The target was a resolvase/invertase-type recombinase catalytic domain-containing protein from Nocardia mangyaensis, and the binder was a nanobody. All structures and binding effects here were model predictions, so experiments might show something different.

Target sequence: MKPTAIGYLRSDISGTAQNWDEIRIRSLAKRYGYDLAKTIVCTPRTSDPITRLITTAHRTAAETVFTPHLAHLGTELPNALIRTCDVITVNDENTYARTYFVFASPTVIT

Starting nanobody, numbered sequentially rather than by an antibody scheme: DVQLQESGGGLVQAGGSLRLSCAASGSILSLHAIGWWRQAPGKEREFVARINDRGRIYLADSVKGRFTISIDSAENTLALQMNRLKPEDTAVYYCFAVLRTNYWGQGTQVTVSS

This is the structural model for those sequences.
Amino acid sequence: MKPTAIGYLRSDISGTAQNWDEIRIRSLAKRYGYDLAKTIVCTPRTSDPITRLITTAHRTAAETVFTPHLAHLGTELPNALIRTCDVITVNDENTYARTYFVFASPTVIT
Amino acid sequence: DVQLQESGGGLVQAGGSLRLSCAASGSILSLHAIGWWRQAPGKEREFVARINDRGRIYLADSVKGRFTISIDSAENTLALQMNRLKPEDTAVYYCFAVLRTNYWGQGTQVTVSS
Repeated sequence: MKPTAIGYLRSDISGTAQNWDEIRIRSLAKRYGYDLAKTIVCTPRTSDPITRLITTAHRTAAETVFTPHLAHLGTELPNALIRTCDVITVNDENTYARTYFVFASPTVIT
Repeated sequence: DVQLQESGGGLVQAGGSLRLSCAASGSILSLHAIGWWRQAPGKEREFVARINDRGRIYLADSVKGRFTISIDSAENTLALQMNRLKPEDTAVYYCFAVLRTNYWGQGTQVTVSS
């Protein structure tokens, strides 16, 4: 019925605000009409966090990832992620639409 | 850029109906998503309804069975049919679109009197 989303954050980036960031992710997902399956919390020691995020998104059939801001995902929005899911940044309530172009389809419309 | 312009708001008695429209500057069918949010005084904006790029419709629990969202591709407009309106539906209603990122209309006031 509701579309599924997951949350994502780096605990070292959230720092002392981590509990607040988790609360805001859940609140915004609810206001956007998503069912938030879980929030993934990673550290700098987490091996391959973007692959873990993508694997979890597939397993939960998530359409969207909520994160406090893009820095949690790295220096740029990862291509592997945005090919799979929309990304919503909680701090500025912005949506980055997933791209179909990176699925190697010549007819993909961005 | 996507420019969005809402119309159809107004004052209506509880139990009544209104139909909101949203005109878009570009093709609605090329959008990733389009829909409606609302904000009542003193409250956070909340999702009302949306249609995604696969044509799937999502409605907030508070409006299911009462509101219908649709696209008129010939007129390039989005509509929200609101039936059995309640005073708690009183809000500014915003057209909302995603192309690559978010775009918002200016909003239209809906006031439901008891």

The site had two main parts. The nanobody's framework and CDR2 met the target's helix residues R31 and Y32 and the loop after them, while CDR3 lay along the target's E93 to A97, a strand running into a loop. CDR1 reached the target's D86. Each mutant was compared with the parent sequence, meaning the best design up to that point.

## Mutant 1: R54K

The R54K mutant and the parent sequence were predicted to bind about the same. In CDR2, the arginine had only grazed the target's Y100, and the lysine sat near the target's R98, a like charge. The swap kept the positive charge and gave up little contact, which may explain the tie. The parent was retained.

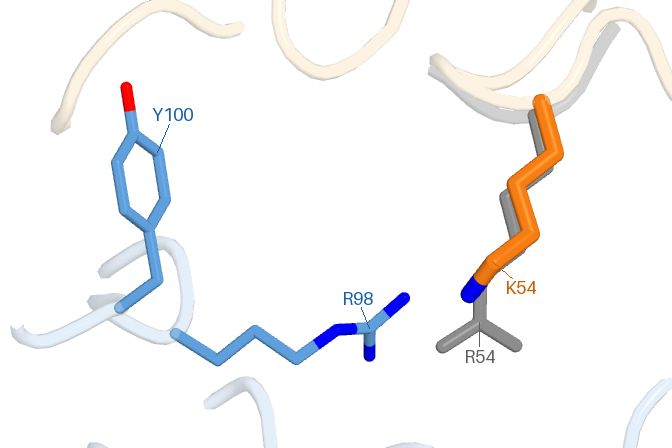
R54K near the target's R98 and Y100, with the old side chain gray, the new one orange and target residues blue. Each close-up shows one of several predicted models, with close polar atoms joined by dashes; a bond that most other predictions lack is treated as absent in the text.

## Mutant 2: L99H

L99H made the nanobody bind far worse in the prediction. This CDR3 leucine had merely brushed the target's A97, and with histidine the complex could not be modelled reliably. So slight a contact did not explain the loss, though leucine may have supported the loop's shape. The swap was dropped.

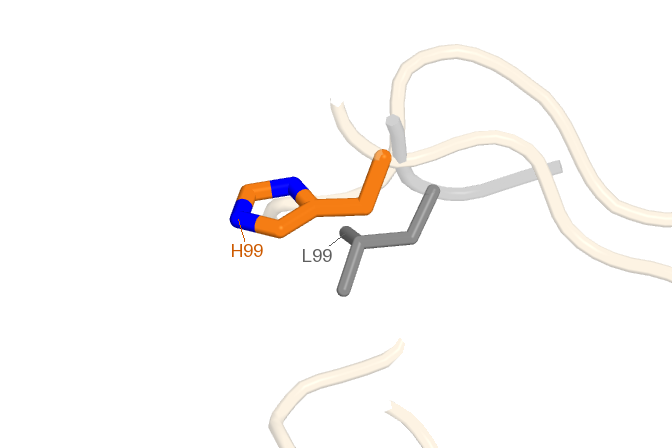
L99H, with no target residue close enough to be drawn.

## Mutant 3: Y58N and N102S

Y58N with N102S read as a probable gain in predicted affinity. In CDR2, Y58 had rested on the target's P3 and hydrogen-bonded to its E63, whereas asparagine only skimmed M1 and P3. The binder's R56 now formed a salt bridge with E63, and its W37 lost contact with the target's R31.

In CDR3, N102 had lain against the target's N94 and T95 and bonded to the backbone of E93 and T95. Serine made hydrogen bonds to N94 and T95, including a backbone-to-backbone one with T95. Its shorter side chain may have let the chains pair more closely, but neither swap was tested alone. Both entered the parent sequence.

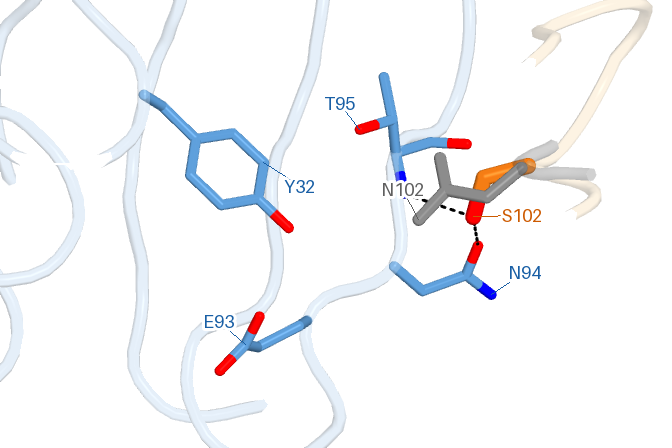
N102S beside the target's Y32, E93, N94 and T95.

## Mutant 4: R50Y and R54K

Against the new parent sequence, R50Y with R54K was predicted to bind far worse. In CDR2, R50 had hydrogen-bonded to the backbone of the target's Y32 and leaned on Y34, while R54 sat near the target's R98. The mutant had no dependable pose. Since R54K had been neutral earlier, suspicion fell on R50Y: a rigid ring cannot easily copy arginine's flexible reach to a backbone carbonyl. Neither swap was kept.

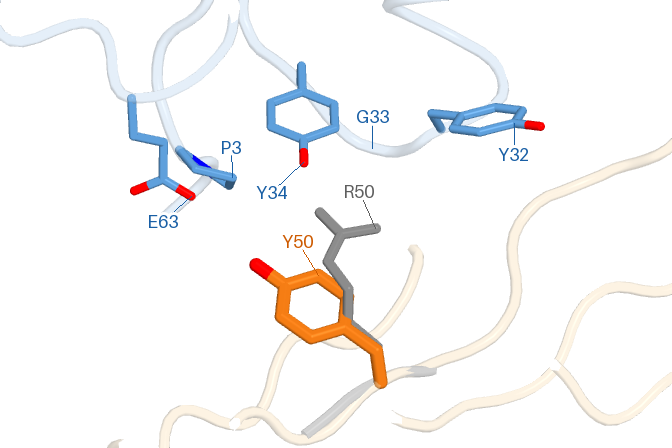
R50Y laid onto the parent's pose, near the target's Y32, G33 and Y34.

## Mutant 5: D53N

Between the D53N mutant and the parent sequence, the mutant was the weaker predicted binder. This CDR2 aspartate had formed a salt bridge with the target's R98 in the starting design, but neither it nor asparagine held a steady contact in this comparison.

The pose nevertheless shifted. The binder's F47 lost its backbone hydrogen bond to the target's R31, and its H32 and E44 lost packing against D86 and R31 respectively, while new packing appeared on the target's L28, R31 and Y32. The negative charge may have helped position the loop indirectly. D53 stayed.

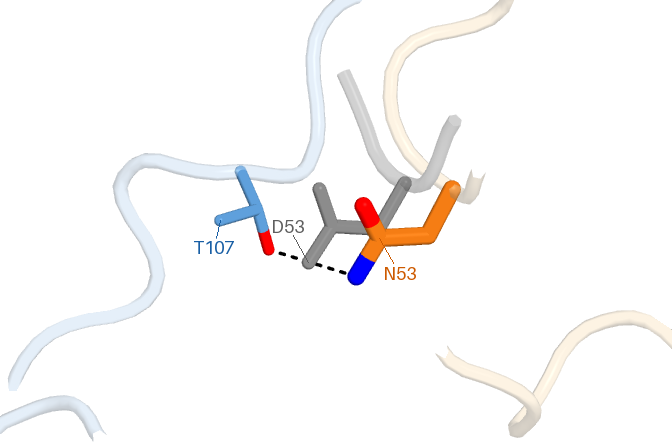
D53N with the target's T107.

## Mutant 6: V98H and T101P

V98H with T101P made predicted binding far worse. In CDR3, V98 had nestled against the target's T95 and A97, and T101 against its Y96. No trustworthy pose emerged for the mutant. Histidine could have crowded the valine's space, and proline could have distorted the backbone, but the two effects were not separable. The parent stood.

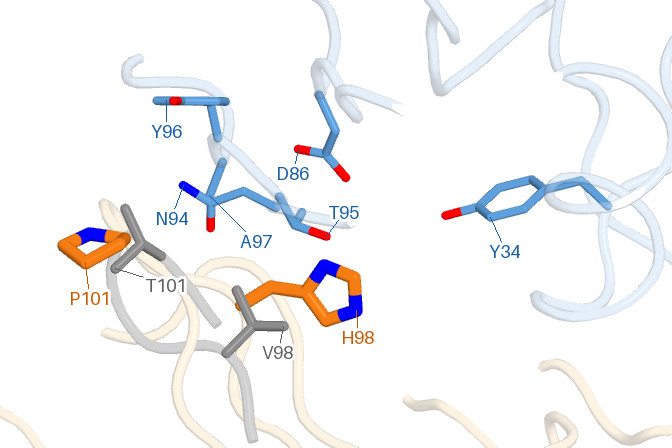
V98H and T101P along the target's N94, T95, Y96 and A97.

## Mutant 7: R50I and R100A

The reading for R50I with R100A was a large loss in predicted affinity. The mutant's placement was uncertain, but isoleucine's side chain could not have replaced the hydrogen bond from CDR2's R50 to the target's Y32. In CDR3, R100 had bonded to the target's A97 through its backbone, which alanine could in principle still do. That pointed toward position 50 without clearing R100A. Both were discarded.

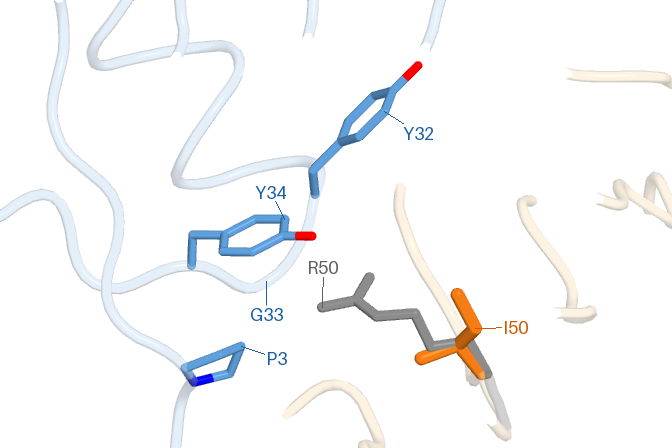
R50I laid onto the parent's pose, facing the target's P3, Y32, G33 and Y34.

## Mutant 8: R100E and T101E

Compared with the parent sequence, R100E with T101E was expected to bind far worse. These CDR3 positions had supplied the backbone bond to the target's A97 and the packing on its Y96, and the mutant could not be placed with confidence. Two adjacent negative charges may have unsettled the loop or suited this uncharged stretch poorly. The parent was unchanged.

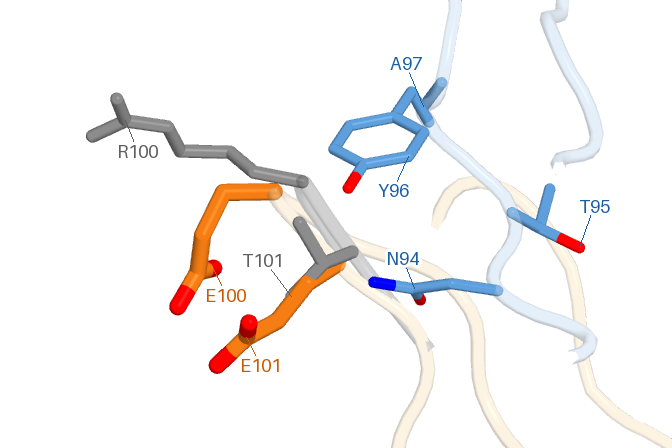
R100E and T101E laid onto the parent's pose, beside the target's N94 to A97.

## Mutant 9: A33V and R56Q

The mutant carrying A33V and R56Q was predicted to bind tighter than the parent sequence. Position 33 in CDR1 had no stable target contact as either residue. In CDR2, glutamine gave up R56's salt bridge to the target's E63 and made nothing lasting in its place.

The gains appeared elsewhere: the binder's W37 again touched the target's R31, and S102 added packing on N94 and a hydrogen bond to T95. The benefit therefore seemed indirect and could not be assigned to either swap. Both were carried forward.

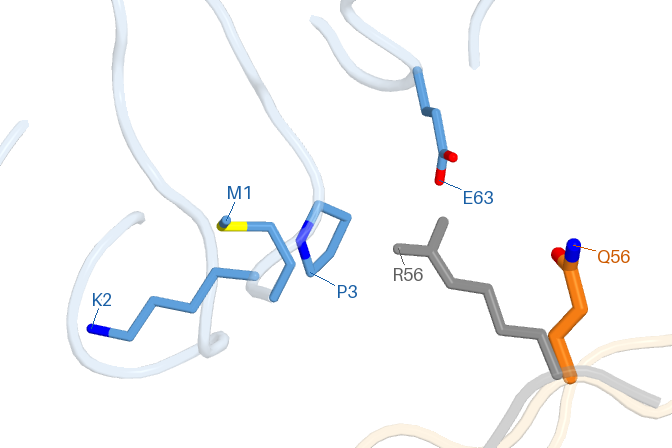
R56Q near the target's M1, K2, P3 and E63.

## Mutant 10: F96R and S102L

F96R with S102L left the nanobody a far worse predicted binder. In CDR3, F96 had scarcely reached the target's T95, whereas S102 was hydrogen-bonded to both N94 and T95. The mutant yielded no reliable complex. Leucine removed the hydroxyl and added bulk, a plausible cause, although the new charge at 96 could also have mattered. Neither was adopted.

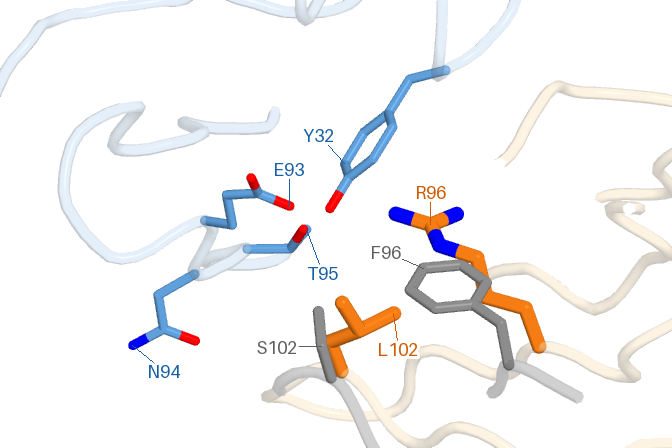
F96R and S102L by the target's Y32, E93, N94 and T95.

## Mutant 11: R100G and S102N

R100G with S102N came out as a large predicted loss in affinity. Glycine kept CDR3's backbone bond to the target's A97, and asparagine returned to the contacts it had made in the starting design. The pose moved, with the binder's T101 leaving the target's Y96 to bond with N94, and its I57 meeting the target's I109. Glycine's flexibility, the loss of serine's bonding pattern, or both may have been responsible. The parent remained.

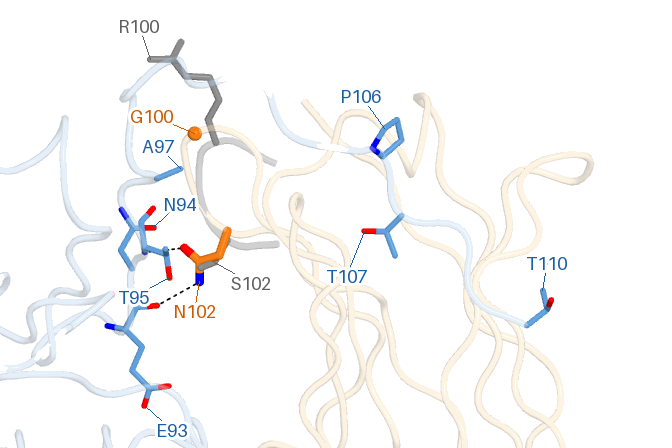
R100G and S102N with the target's E93, N94, T95 and A97.

## Mutant 12: N58L

Relative to the parent sequence, N58L was modelled as binding far worse. The CDR2 asparagine had only just touched the target's P3, and leucine gave no credible pose. The contacts did not account for this. Size alone was an unlikely reason, since the starting design had accommodated tyrosine here. N58 was kept.

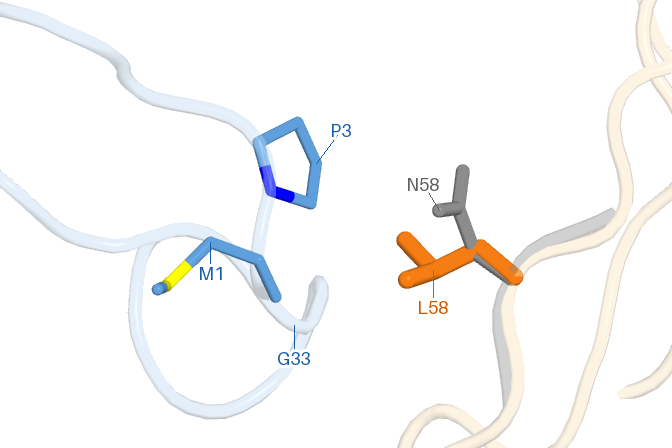
N58L laid onto the parent's pose, near the target's M1, P3 and G33.

## Mutant 13: N58K and L99M

The mutant with N58K and L99M was a far weaker predicted binder than the parent sequence. CDR2's N58 and CDR3's L99 had made only glancing contacts, with the target's P3 and A97 respectively, and the new pose was unresolved. Lysine might have been repelled by the target's nearby K2, but both positions had already proved sensitive to single swaps. The pair was set aside.

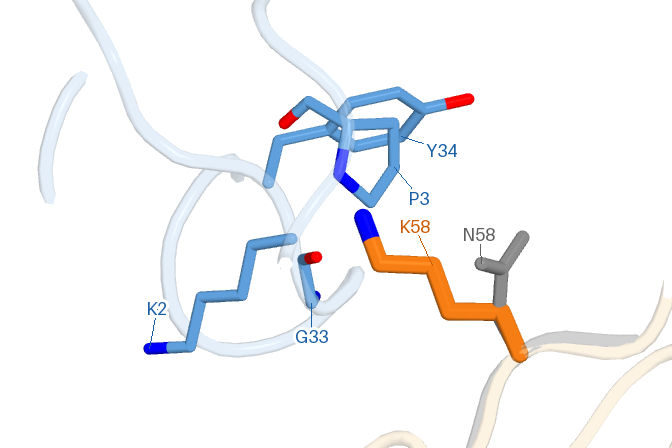
N58K laid onto the parent's pose, near the target's K2, P3, G33 and Y34.

## Mutant 14: H32D

H32D made the binder's predicted hold on the target far worse. This CDR1 histidine had hydrogen-bonded to the target's D86 and pressed against D86 and A97. With aspartate there was no convincing pose. The likely reason was that a ring able to donate a hydrogen bond had become a negative charge facing another. H32 stayed.

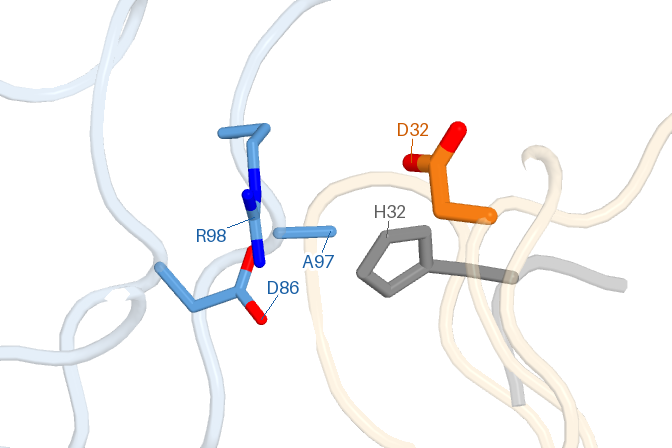
H32D facing the target's D86, A97 and R98.

## Mutant 15: R100H and S102K

The verdict on R100H with S102K was a steep fall in predicted affinity. The parent's CDR3 had bonded to the target's A97 through R100 and to N94 and T95 through S102, but the mutant found no secure placement. Lysine was probably too long for serine's spot, though histidine's share was unknown. Neither swap survived.

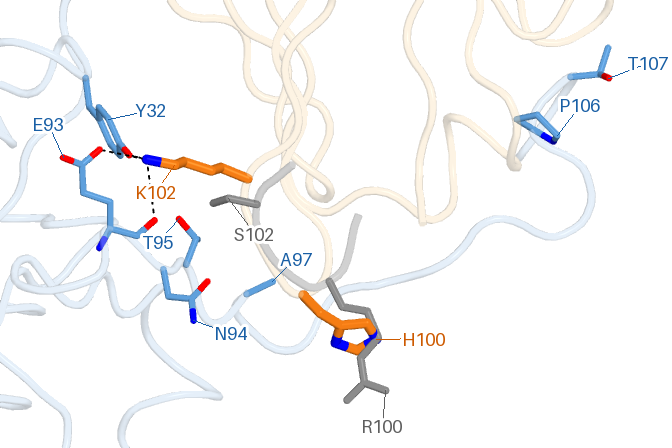
R100H and S102K beside the target's Y32, E93, N94, T95 and A97.

## Mutant 16: L99D and S102G

Next to the parent sequence, L99D with S102G was computed to bind far worse. In CDR3, aspartate brushed the target's A97 much as leucine had, while glycine retained only a backbone bond to T95. The pose shifted, costing the binder's W37 its contact with the target's R31 and its D61 a salt bridge with K2. Smallness alone may not have sufficed at 102, although L99D clouded that inference. The parent was retained.

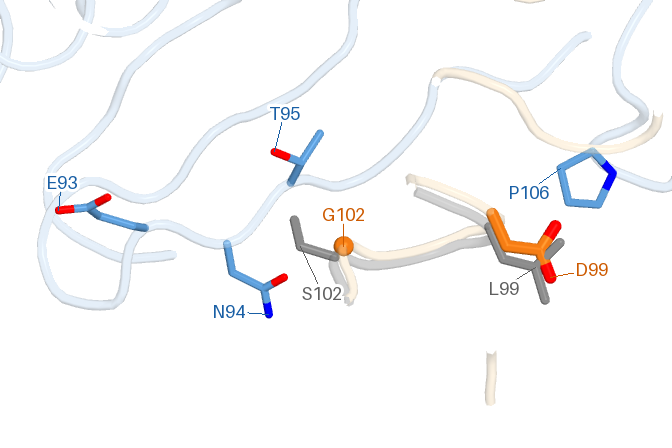
L99D and S102G with the target's E93, N94, T95 and P106.

## Mutant 17: S102H

The S102H mutant was predicted to bind far more weakly than the parent sequence. Serine's hydrogen bonds to the target's N94 and T95 gave way to a complex that could not be modelled with confidence. This swap isolated the CDR3 position, and suggested that a bulky ring did not fit against the strand even though it could form hydrogen bonds. S102 stayed.

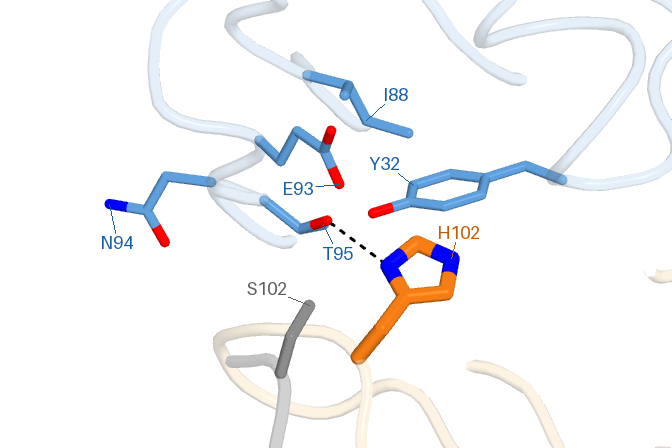
S102H among the target's Y32, I88, E93, N94 and T95.

## Mutant 18: F96V

F96V made the nanobody bind better in the prediction. At the base of CDR3, phenylalanine had grazed the target's T95, and valine had no persistent target contact. The binder's V98 gained packing on A97, but W37 lost the target's R31, S102 lost its packing on N94 and one bond to T95, and E44 came near the like-charged E93 of the target. These contacts did not explain the gain; perhaps the smaller side chain let the loop settle more comfortably. The swap was kept.

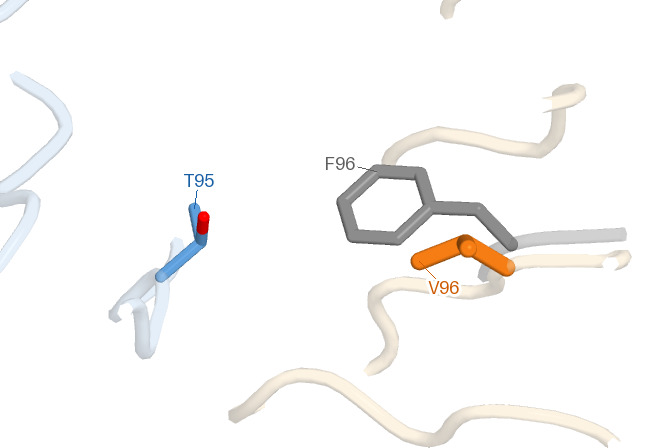
F96V with the target's T95.

## The resulting design

The best design overall carried A33V, R56Q, Y58N, F96V and N102S. It was predicted to bind far better than the starting nanobody, with a confidently modelled interface.

Final sequence: DVQLQESGGGLVQAGGSLRLSCAASGSILSLHVIGWWRQAPGKEREFVARINDRGQINLADSVKGRFTISIDSAENTLALQMNRLKPEDTAVYYCVAVLRTSYWGQGTQVTVSS

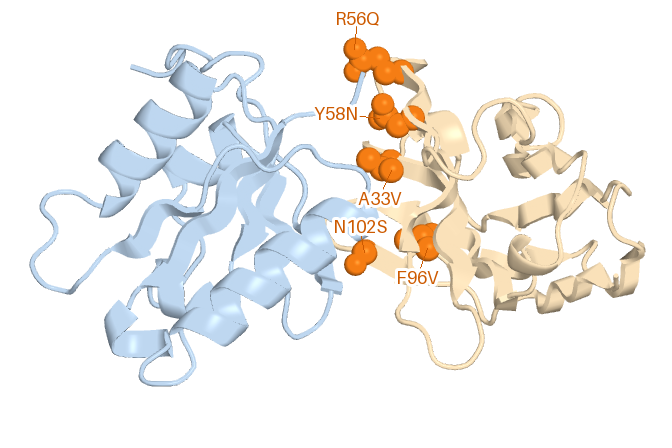
The whole final complex, with the target pale blue, the binder pale orange and side chains that differ from the start as orange spheres.

The predictions favored a CDR3 lying closely along the target's N94 to A97, with a small hydroxyl side chain at binder position 102, compact V98 and T101 for packing, and R100 bonding through its backbone. They also favored a hydrogen-bond donor, H32, opposite the target's D86, and the long R50 reaching the backbone of the target's Y32. The framework's W37, E44, R45 and F47 held the target's R31 to G33, and D61 paired with its K2, although none of these was swapped.

Away from the main contacts, the predictions favored valine over phenylalanine at binder position 96, and keeping D53, N58 and L99 despite how little they touched. They argued against bulk at 102 and a negative charge at 32 and, less certainly because those swaps came in pairs, against replacing R50 or R100 or putting proline or glutamate at 101.